A phenylalanine on a loop near the N-terminus marks this binding site on a bacterial DUF1232 domain-containing protein. The site also includes proline-containing loops and helices with both nonpolar and charged side chains.

The target sequence is: MTMKVTFNLSDGDLKYFRKIMREVRERHKSSSEDAIVGAARELIASVAATSVPDFITERIQKLSQLIDMLEDHEWALAGRDRERVVRGMAYFAEPDDMIPDKVPVLGFLDDAIMVELVVTELKHELEAYEDFCTYRENQEKRFGREADEATREEWLSARRRSLHQRMRRRRSRRSSRASSAPHKSPISLW

The starting design, a 65-residue minibinder, is: SEAEEEEERFLRRFYRKKKKIEDRMFALERAGEDTEATQREANRLIKLSISLMRDYREFFRRRRQ

Predicted complex (target, then binder):
Amino acid sequence: MTMKVTFNLSDGDLKYFRKIMREVRERHKSSSEDAIVGAARELIASVAATSVPDFITERIQKLSQLIDMLEDHEWALAGRDRERVVRGMAYFAEPDDMIPDKVPVLGFLDDAIMVELVVTELKHELEAYEDFCTYRENQEKRFGREADEATREEWLSARRRSLHQRMRRRRSRRSSRASSAPHKSPISLW
Amino acid sequence: SEAEEEEERFLRRFYRKKKKIEDRMFALERAGEDTEATQREANRLIKLSISLMRDYREFFRRRRQ
Repeated sequence: MTMKVTFNLSDGDLKYFRKIMREVRERHKSSSEDAIVGAARELIASVAATSVPDFITERIQKLSQLIDMLEDHEWALAGRDRERVVRGMAYFAEPDDMIPDKVPVLGFLDDAIMVELVVTELKHELEAYEDFCTYRENQEKRFGREADEATREEWLSARRRSLHQRMRRRRSRRSSRASSAPHKSPISLW
Repeated sequence: SEAEEEEERFLRRFYRKKKKIEDRMFALERAGEDTEATQREANRLIKLSISLMRDYREFFRRRRQ
């Protein structure tokens, strides 16, 4: 059985990692989507080629969900919604020589922490995409995977629009209440 | 140079601490027990890892000044 690690970062540690995230995102504000996604793929591959604890691997693998969301043509993420996901991942475009992530485990631990911060930031986007994927699978079971593109669009378009609207609503909800409170929130990075 | 020797000494200590932490993390994962004690030890190792990362970044930040 794989051990699950639950860890509540202190306010000081959270502030530290958020400061680094902000600095790196600023350095990469002009980086292309292809560059950022490519770097995220390289990180995933590096972790897969390295012997690291499963709790690190499991966290890094969540980048795959973000990449899947960006590349899923039926989800059709676009405009500011797409830009938000890409910019959220900009941390991973940073060259390794600034952060010791080439050192097995410890280097990837900060990447795992950063992935969890990004996933938490983008939770509404990921939740909507997961629901879309579940809906699509159910439609495929009922009507067949082999349906042509026009028929699939007929199944998916209303649900996709509804889920895009849901993620925007939830994203714009007054979670400013949470940001004005002390950040000792019980957010487990695991 | 003195700067190179100081950096080499820092890196040796850094990698020694890193290896100790890594060996313990793998031992905990291999044991596979989900107990309060193993959770406490895992959290201790993560806190040590964060402190070590901060030491690394601080050491090299100072050298850029």

All structures and binding effects here are computed estimates, and only experiments could confirm them.

The binder's first helix lies against target Pro53 and Leu106, while its second runs past that phenylalanine, Phe7, toward target Asp13 and Tyr16. Each variant edits the working design, the best binder so far, and is compared with it.

The first variant combines Lys18Arg and Asn43Glu. Binder Lys18, on the first helix, grazes target Pro104 and Leu106, while Asn43, on the second, touches target Phe7 and hydrogen-bonds to the Thr6 backbone. The pair is predicted to weaken binding. Arg18 meets target Val103 and Leu106, and Glu43 keeps the Phe7 contact but loses the hydrogen bond. Glutamate lacks asparagine's amide donor, a plausible cause, though neither edit is isolated.

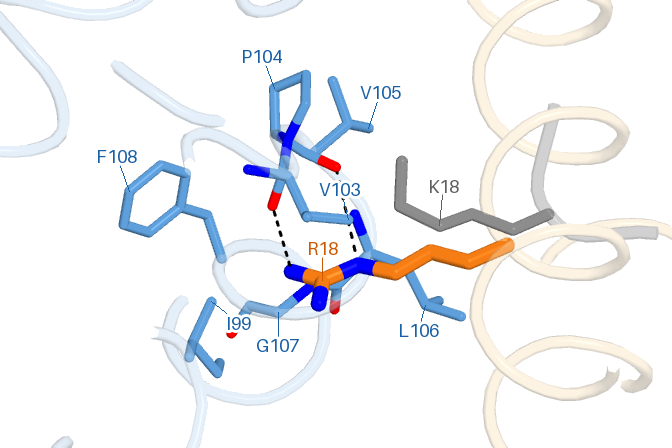
Lys18Arg near target Val103, Pro104 and Leu106, with the old side chain gray, the new one orange and target residues blue. These views use one predicted model apiece and draw its polar contacts as dashes; the text counts only contacts that most of the models share.

Lys18Leu replaces the same lysine, loosely touching target Pro104 and Leu106. Predicted binding is essentially unchanged, so lysine stays. The leucine rests against target Val103 and Leu106, but closer packing here apparently adds little.

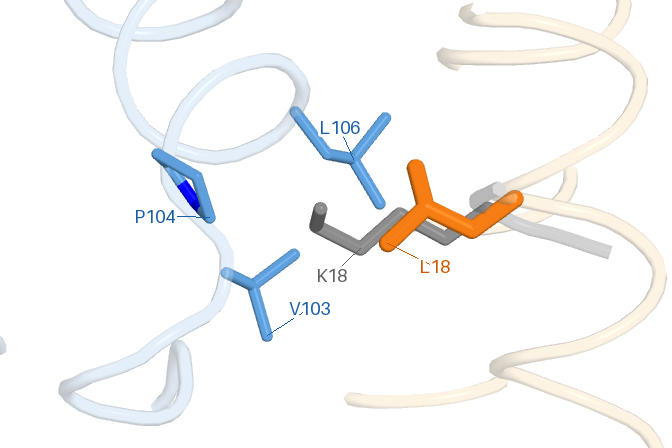
Lys18Leu beside target Val103, Pro104 and Leu106.

Tyr15Trp enlarges a first-helix residue with no steady target contact. The calculation has no real preference, and the edit is left behind. The tryptophan reaches target Lys102, whose flexible side chain may offer little to grip.

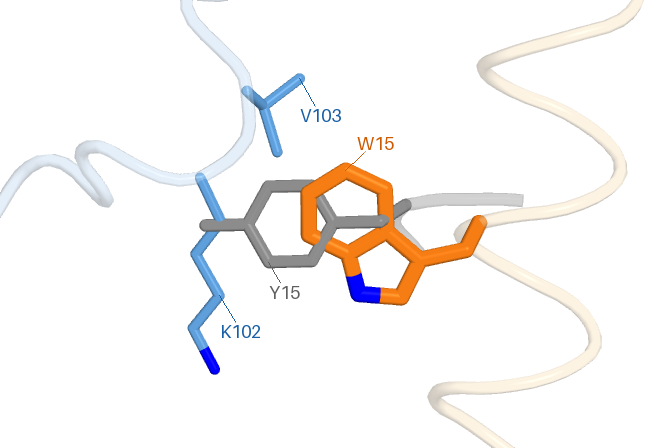
Tyr15Trp with target Lys102 and Val103.

Asp34Leu changes a binder loop residue that brushes target Lys4, and Leu52Glu a second-helix residue without a steady partner. This variant is expected to be a weaker binder. Leu34 finds target Met3, but the binder shifts, losing the hydrogen bonds from its Gln39 to the target's Lys4 backbone and from its Arg57 to target Tyr16. Those losses may outweigh the new packing.

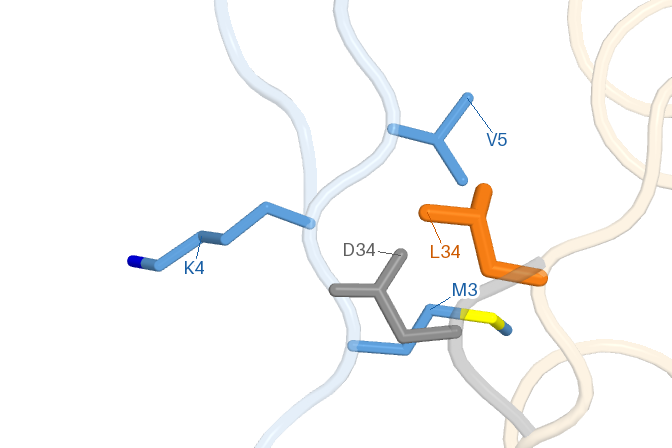
Asp34Leu near target Met3, Lys4 and Val5.

Thr38Phe and Ile46Ala both fall on the second helix, where Thr38 skims target Met3 and Ile46 presses against target Phe7. The calculation strongly disfavors them. No reliable binding arrangement emerges, so there are no new contacts to interpret. Alanine may leave a hollow beside target Phe7, or the added phenylalanine may not fit.

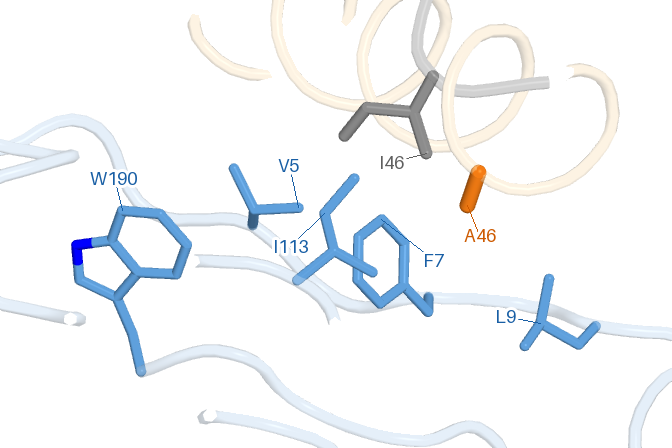
Ile46Ala with target Val5, Phe7, Leu9 and Ile113.

Glu29Asn alters a first-helix glutamate that touches target Pro53 and Asp54, hydrogen-bonding to the aspartate's backbone while lying near its negative charge. The edit is predicted to stabilize the complex and joins the working design. Asn29 retains only the Pro53 contact, suggesting that relief from charge repulsion is worth more than the lost interactions.

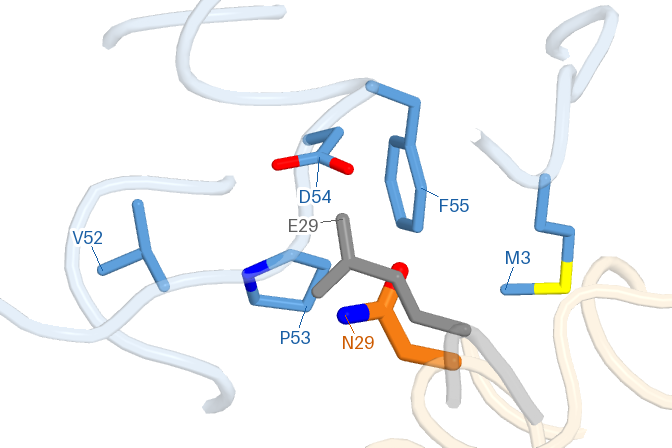
Glu29Asn beside target Pro53 and Asp54.

Ile46Leu comes with Arg64Met. In the working design, Ile46 now contacts target Phe7, Phe55 and Leu109, whereas Arg64, near the binder's end, has no steady partner. The pair is predicted to destabilize the complex. Leu46 keeps target Phe7 but exchanges the other partners for Leu189, and Met64 stays off the interface. Isoleucine's branching may suit this nonpolar patch better, although the other edit could contribute.

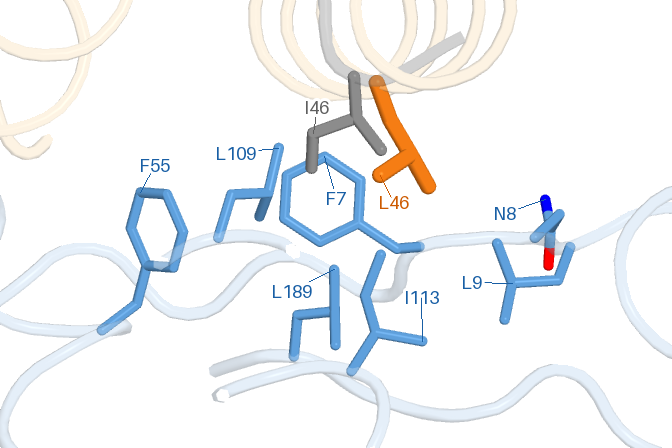
Ile46Leu among target Phe7, Phe55, Leu109 and Leu189.

Arg54His replaces a second-helix arginine that forms a salt bridge with target Asp13 and leans on Tyr16. A weaker binder is expected. Histidine still touches Tyr16, but the bridge is gone, probably because this shorter, mostly neutral side chain cannot supply arginine's reach and charge.

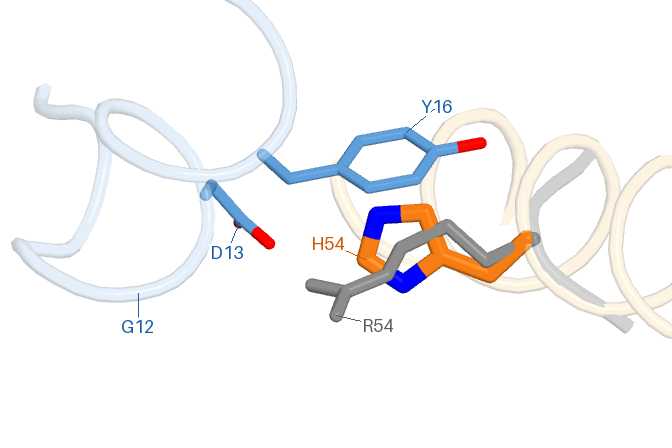
Arg54His with target Asp13 and Tyr16.

Phe26Asp is paired with Leu52Met. On the first helix, Phe26 covers target Ser51, Val52 and Pro53, while binder Leu52 has no lasting target contact. The edits are predicted to weaken binding greatly. Neither new residue holds a contact with the target. The likeliest cost is trading a ring that covers a largely nonpolar loop for a small charged group that prefers water.

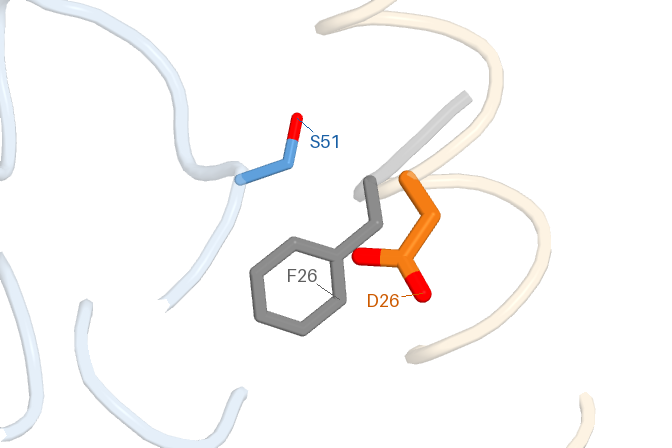
Phe26Asp near target Ser51, with the old binder overlaid on the new pose.

Gln39Ile and Lys47Arg change the second helix, where Gln39 hydrogen-bonds to the backbone of target Lys4 and Thr6, and Lys47 just reaches target Asn8. This variant is disfavored by the calculation. Arg47 settles against target Phe7, but Ile39 has no steady contact. An isoleucine side chain cannot form hydrogen bonds, which probably explains at least part of the loss.

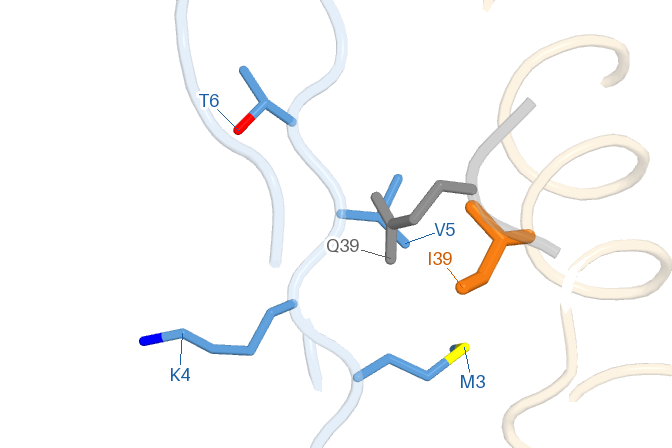
Gln39Ile alongside target Lys4, Val5 and Thr6.

Arg54Asn and Tyr56Met replace the arginine that engages target Asp13 and Tyr16 and a second-helix tyrosine that grazes target Pro100. Together they are predicted to destabilize the complex. Met56 contacts target Asp101 and Val103, while Asn54 keeps Tyr16 without the salt bridge. As with histidine, the missing charge pair is a likely cause.

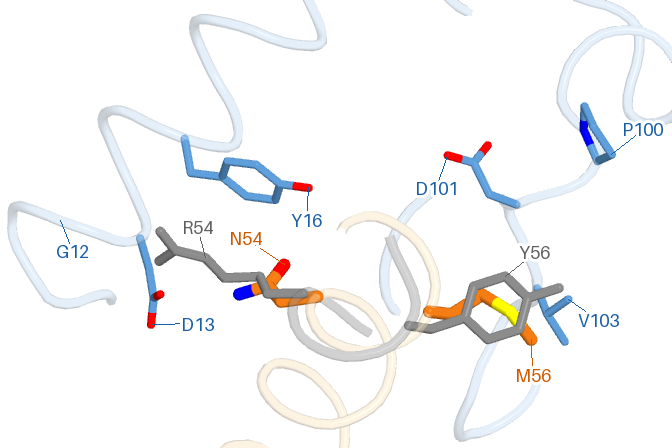
Arg54Asn and Tyr56Met with target Asp13, Tyr16, Pro100, Asp101 and Val103.

Asn29Trp and Ile46Tyr put aromatic rings where the asparagine touches target Pro53 and the isoleucine meets target Phe7, Phe55 and Leu109. The result is expected to be a much weaker binder. It cannot be placed on the target with confidence. Crowding at either position is plausible, but no contacts are available to show it.

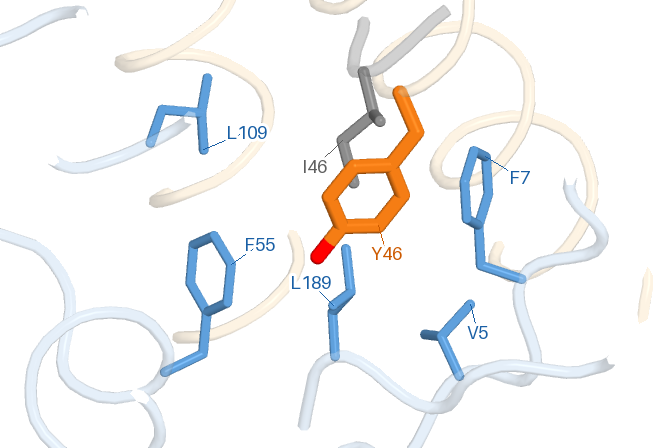
Ile46Tyr with target Phe7, Phe55 and Leu109.

Lys18Ala and Lys47Ser shorten two lysines, the former now resting on target Pro104 and the latter brushing target Asn8. The pair is predicted to strengthen binding, and both edits are carried forward. Ala18 touches target Val103, while Ser47 has no steady partner. Binder Phe14 and Tyr15 gain contact with target Pro100, and Tyr15 also with Lys102. Since leucine at position 18 makes little difference, small size may be what lets this target loop approach, though the serine could share the credit.

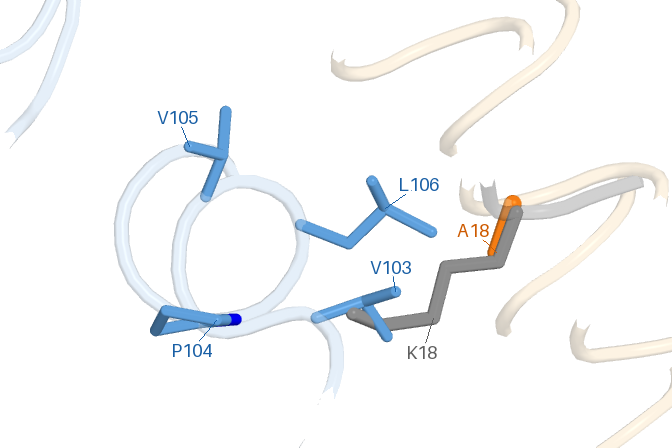
Lys18Ala beside target Val103, Pro104 and Leu106.

Ser49Gly removes a second-helix side chain in light contact with target Leu106 and Leu109. The predicted stability of the complex hardly moves, and serine stays. Glycine skims the same residues, suggesting that the hydroxyl contributes little.

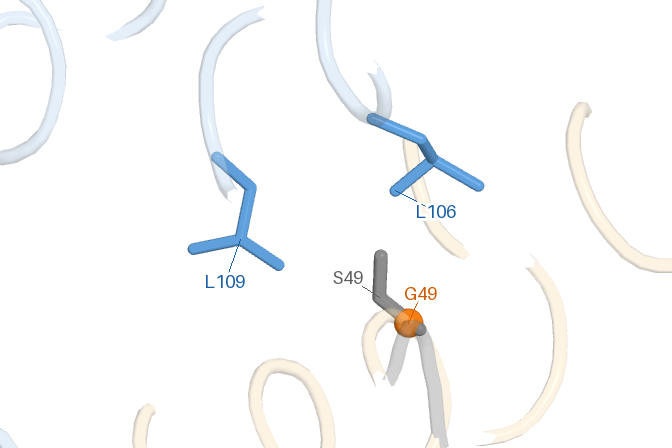
Ser49Gly near target Leu106 and Leu109.

Phe26Leu accompanies Ala42Met. Binder Phe26 now lies over target Ser51, Val52, Pro53 and Val105, and Ala42, on the second helix, touches target Val5. The calculation favors this variant, which becomes the working design. Leu26 keeps all the ring's partners except Ser51, and Met42 spans target Met3, Val5 and Phe55. Binder Glu22 gains a hydrogen bond to the target's Leu106 backbone, while Gln39 loses its bond to target Thr6. Methionine probably fills spare nonpolar space as leucine keeps the loop covered, but their effects cannot be separated.

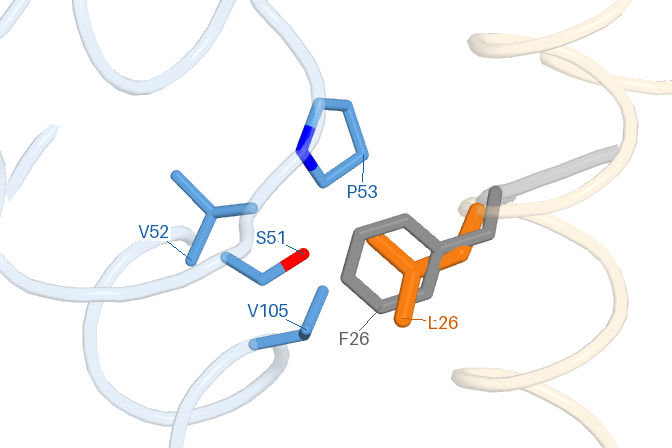
Phe26Leu with target Ser51, Val52, Pro53 and Val105.

The best design overall carries Lys18Ala, Phe26Leu, Glu29Asn, Ala42Met and Lys47Ser. It is expected to be a far stronger binder than the starting design, and its interface is modelled with confidence.

Its sequence is: SEAEEEEERFLRRFYRKAKKIEDRMLALNRAGEDTEATQREMNRLISLSISLMRDYREFFRRRRQ

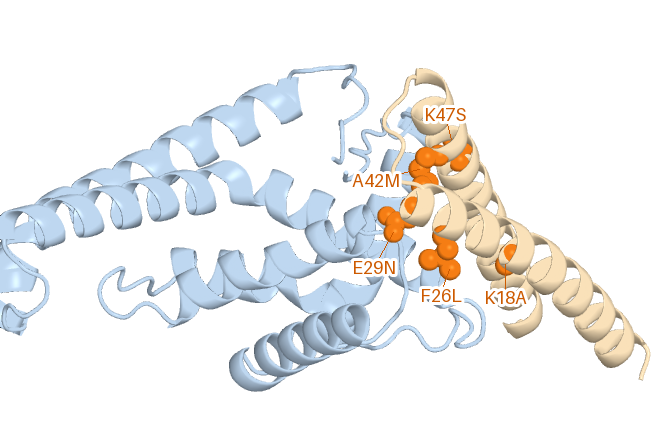
The final complex, with the target pale blue, the binder pale orange and side chains that differ from the start as orange spheres.

Against this target, the predictions favor a closely fitted nonpolar center: binder Met42, Ile46 and Ile50 against the surface around target Val5, Phe7 and Phe55, with leucine or phenylalanine at binder position 26 covering target Val52 and Pro53. They also favor a neutral asparagine at binder position 29 near target Asp54, and arginine at binder position 54 to pair with target Asp13. The amides of binder Gln39 and Asn43 hold the target's N-terminal backbone, while a small Ala18 and aromatic Phe14 and Tyr15 suit the target loop from Pro100 to Val103.

The predictions argue against a negative charge at binder position 29 and against losing the salt bridge from position 54. Less certainly, because the evidence comes from paired edits, they also disfavor aspartate at binder position 26, removing the amides at 39 or 43, and shrinking, enlarging or reshaping Ile46.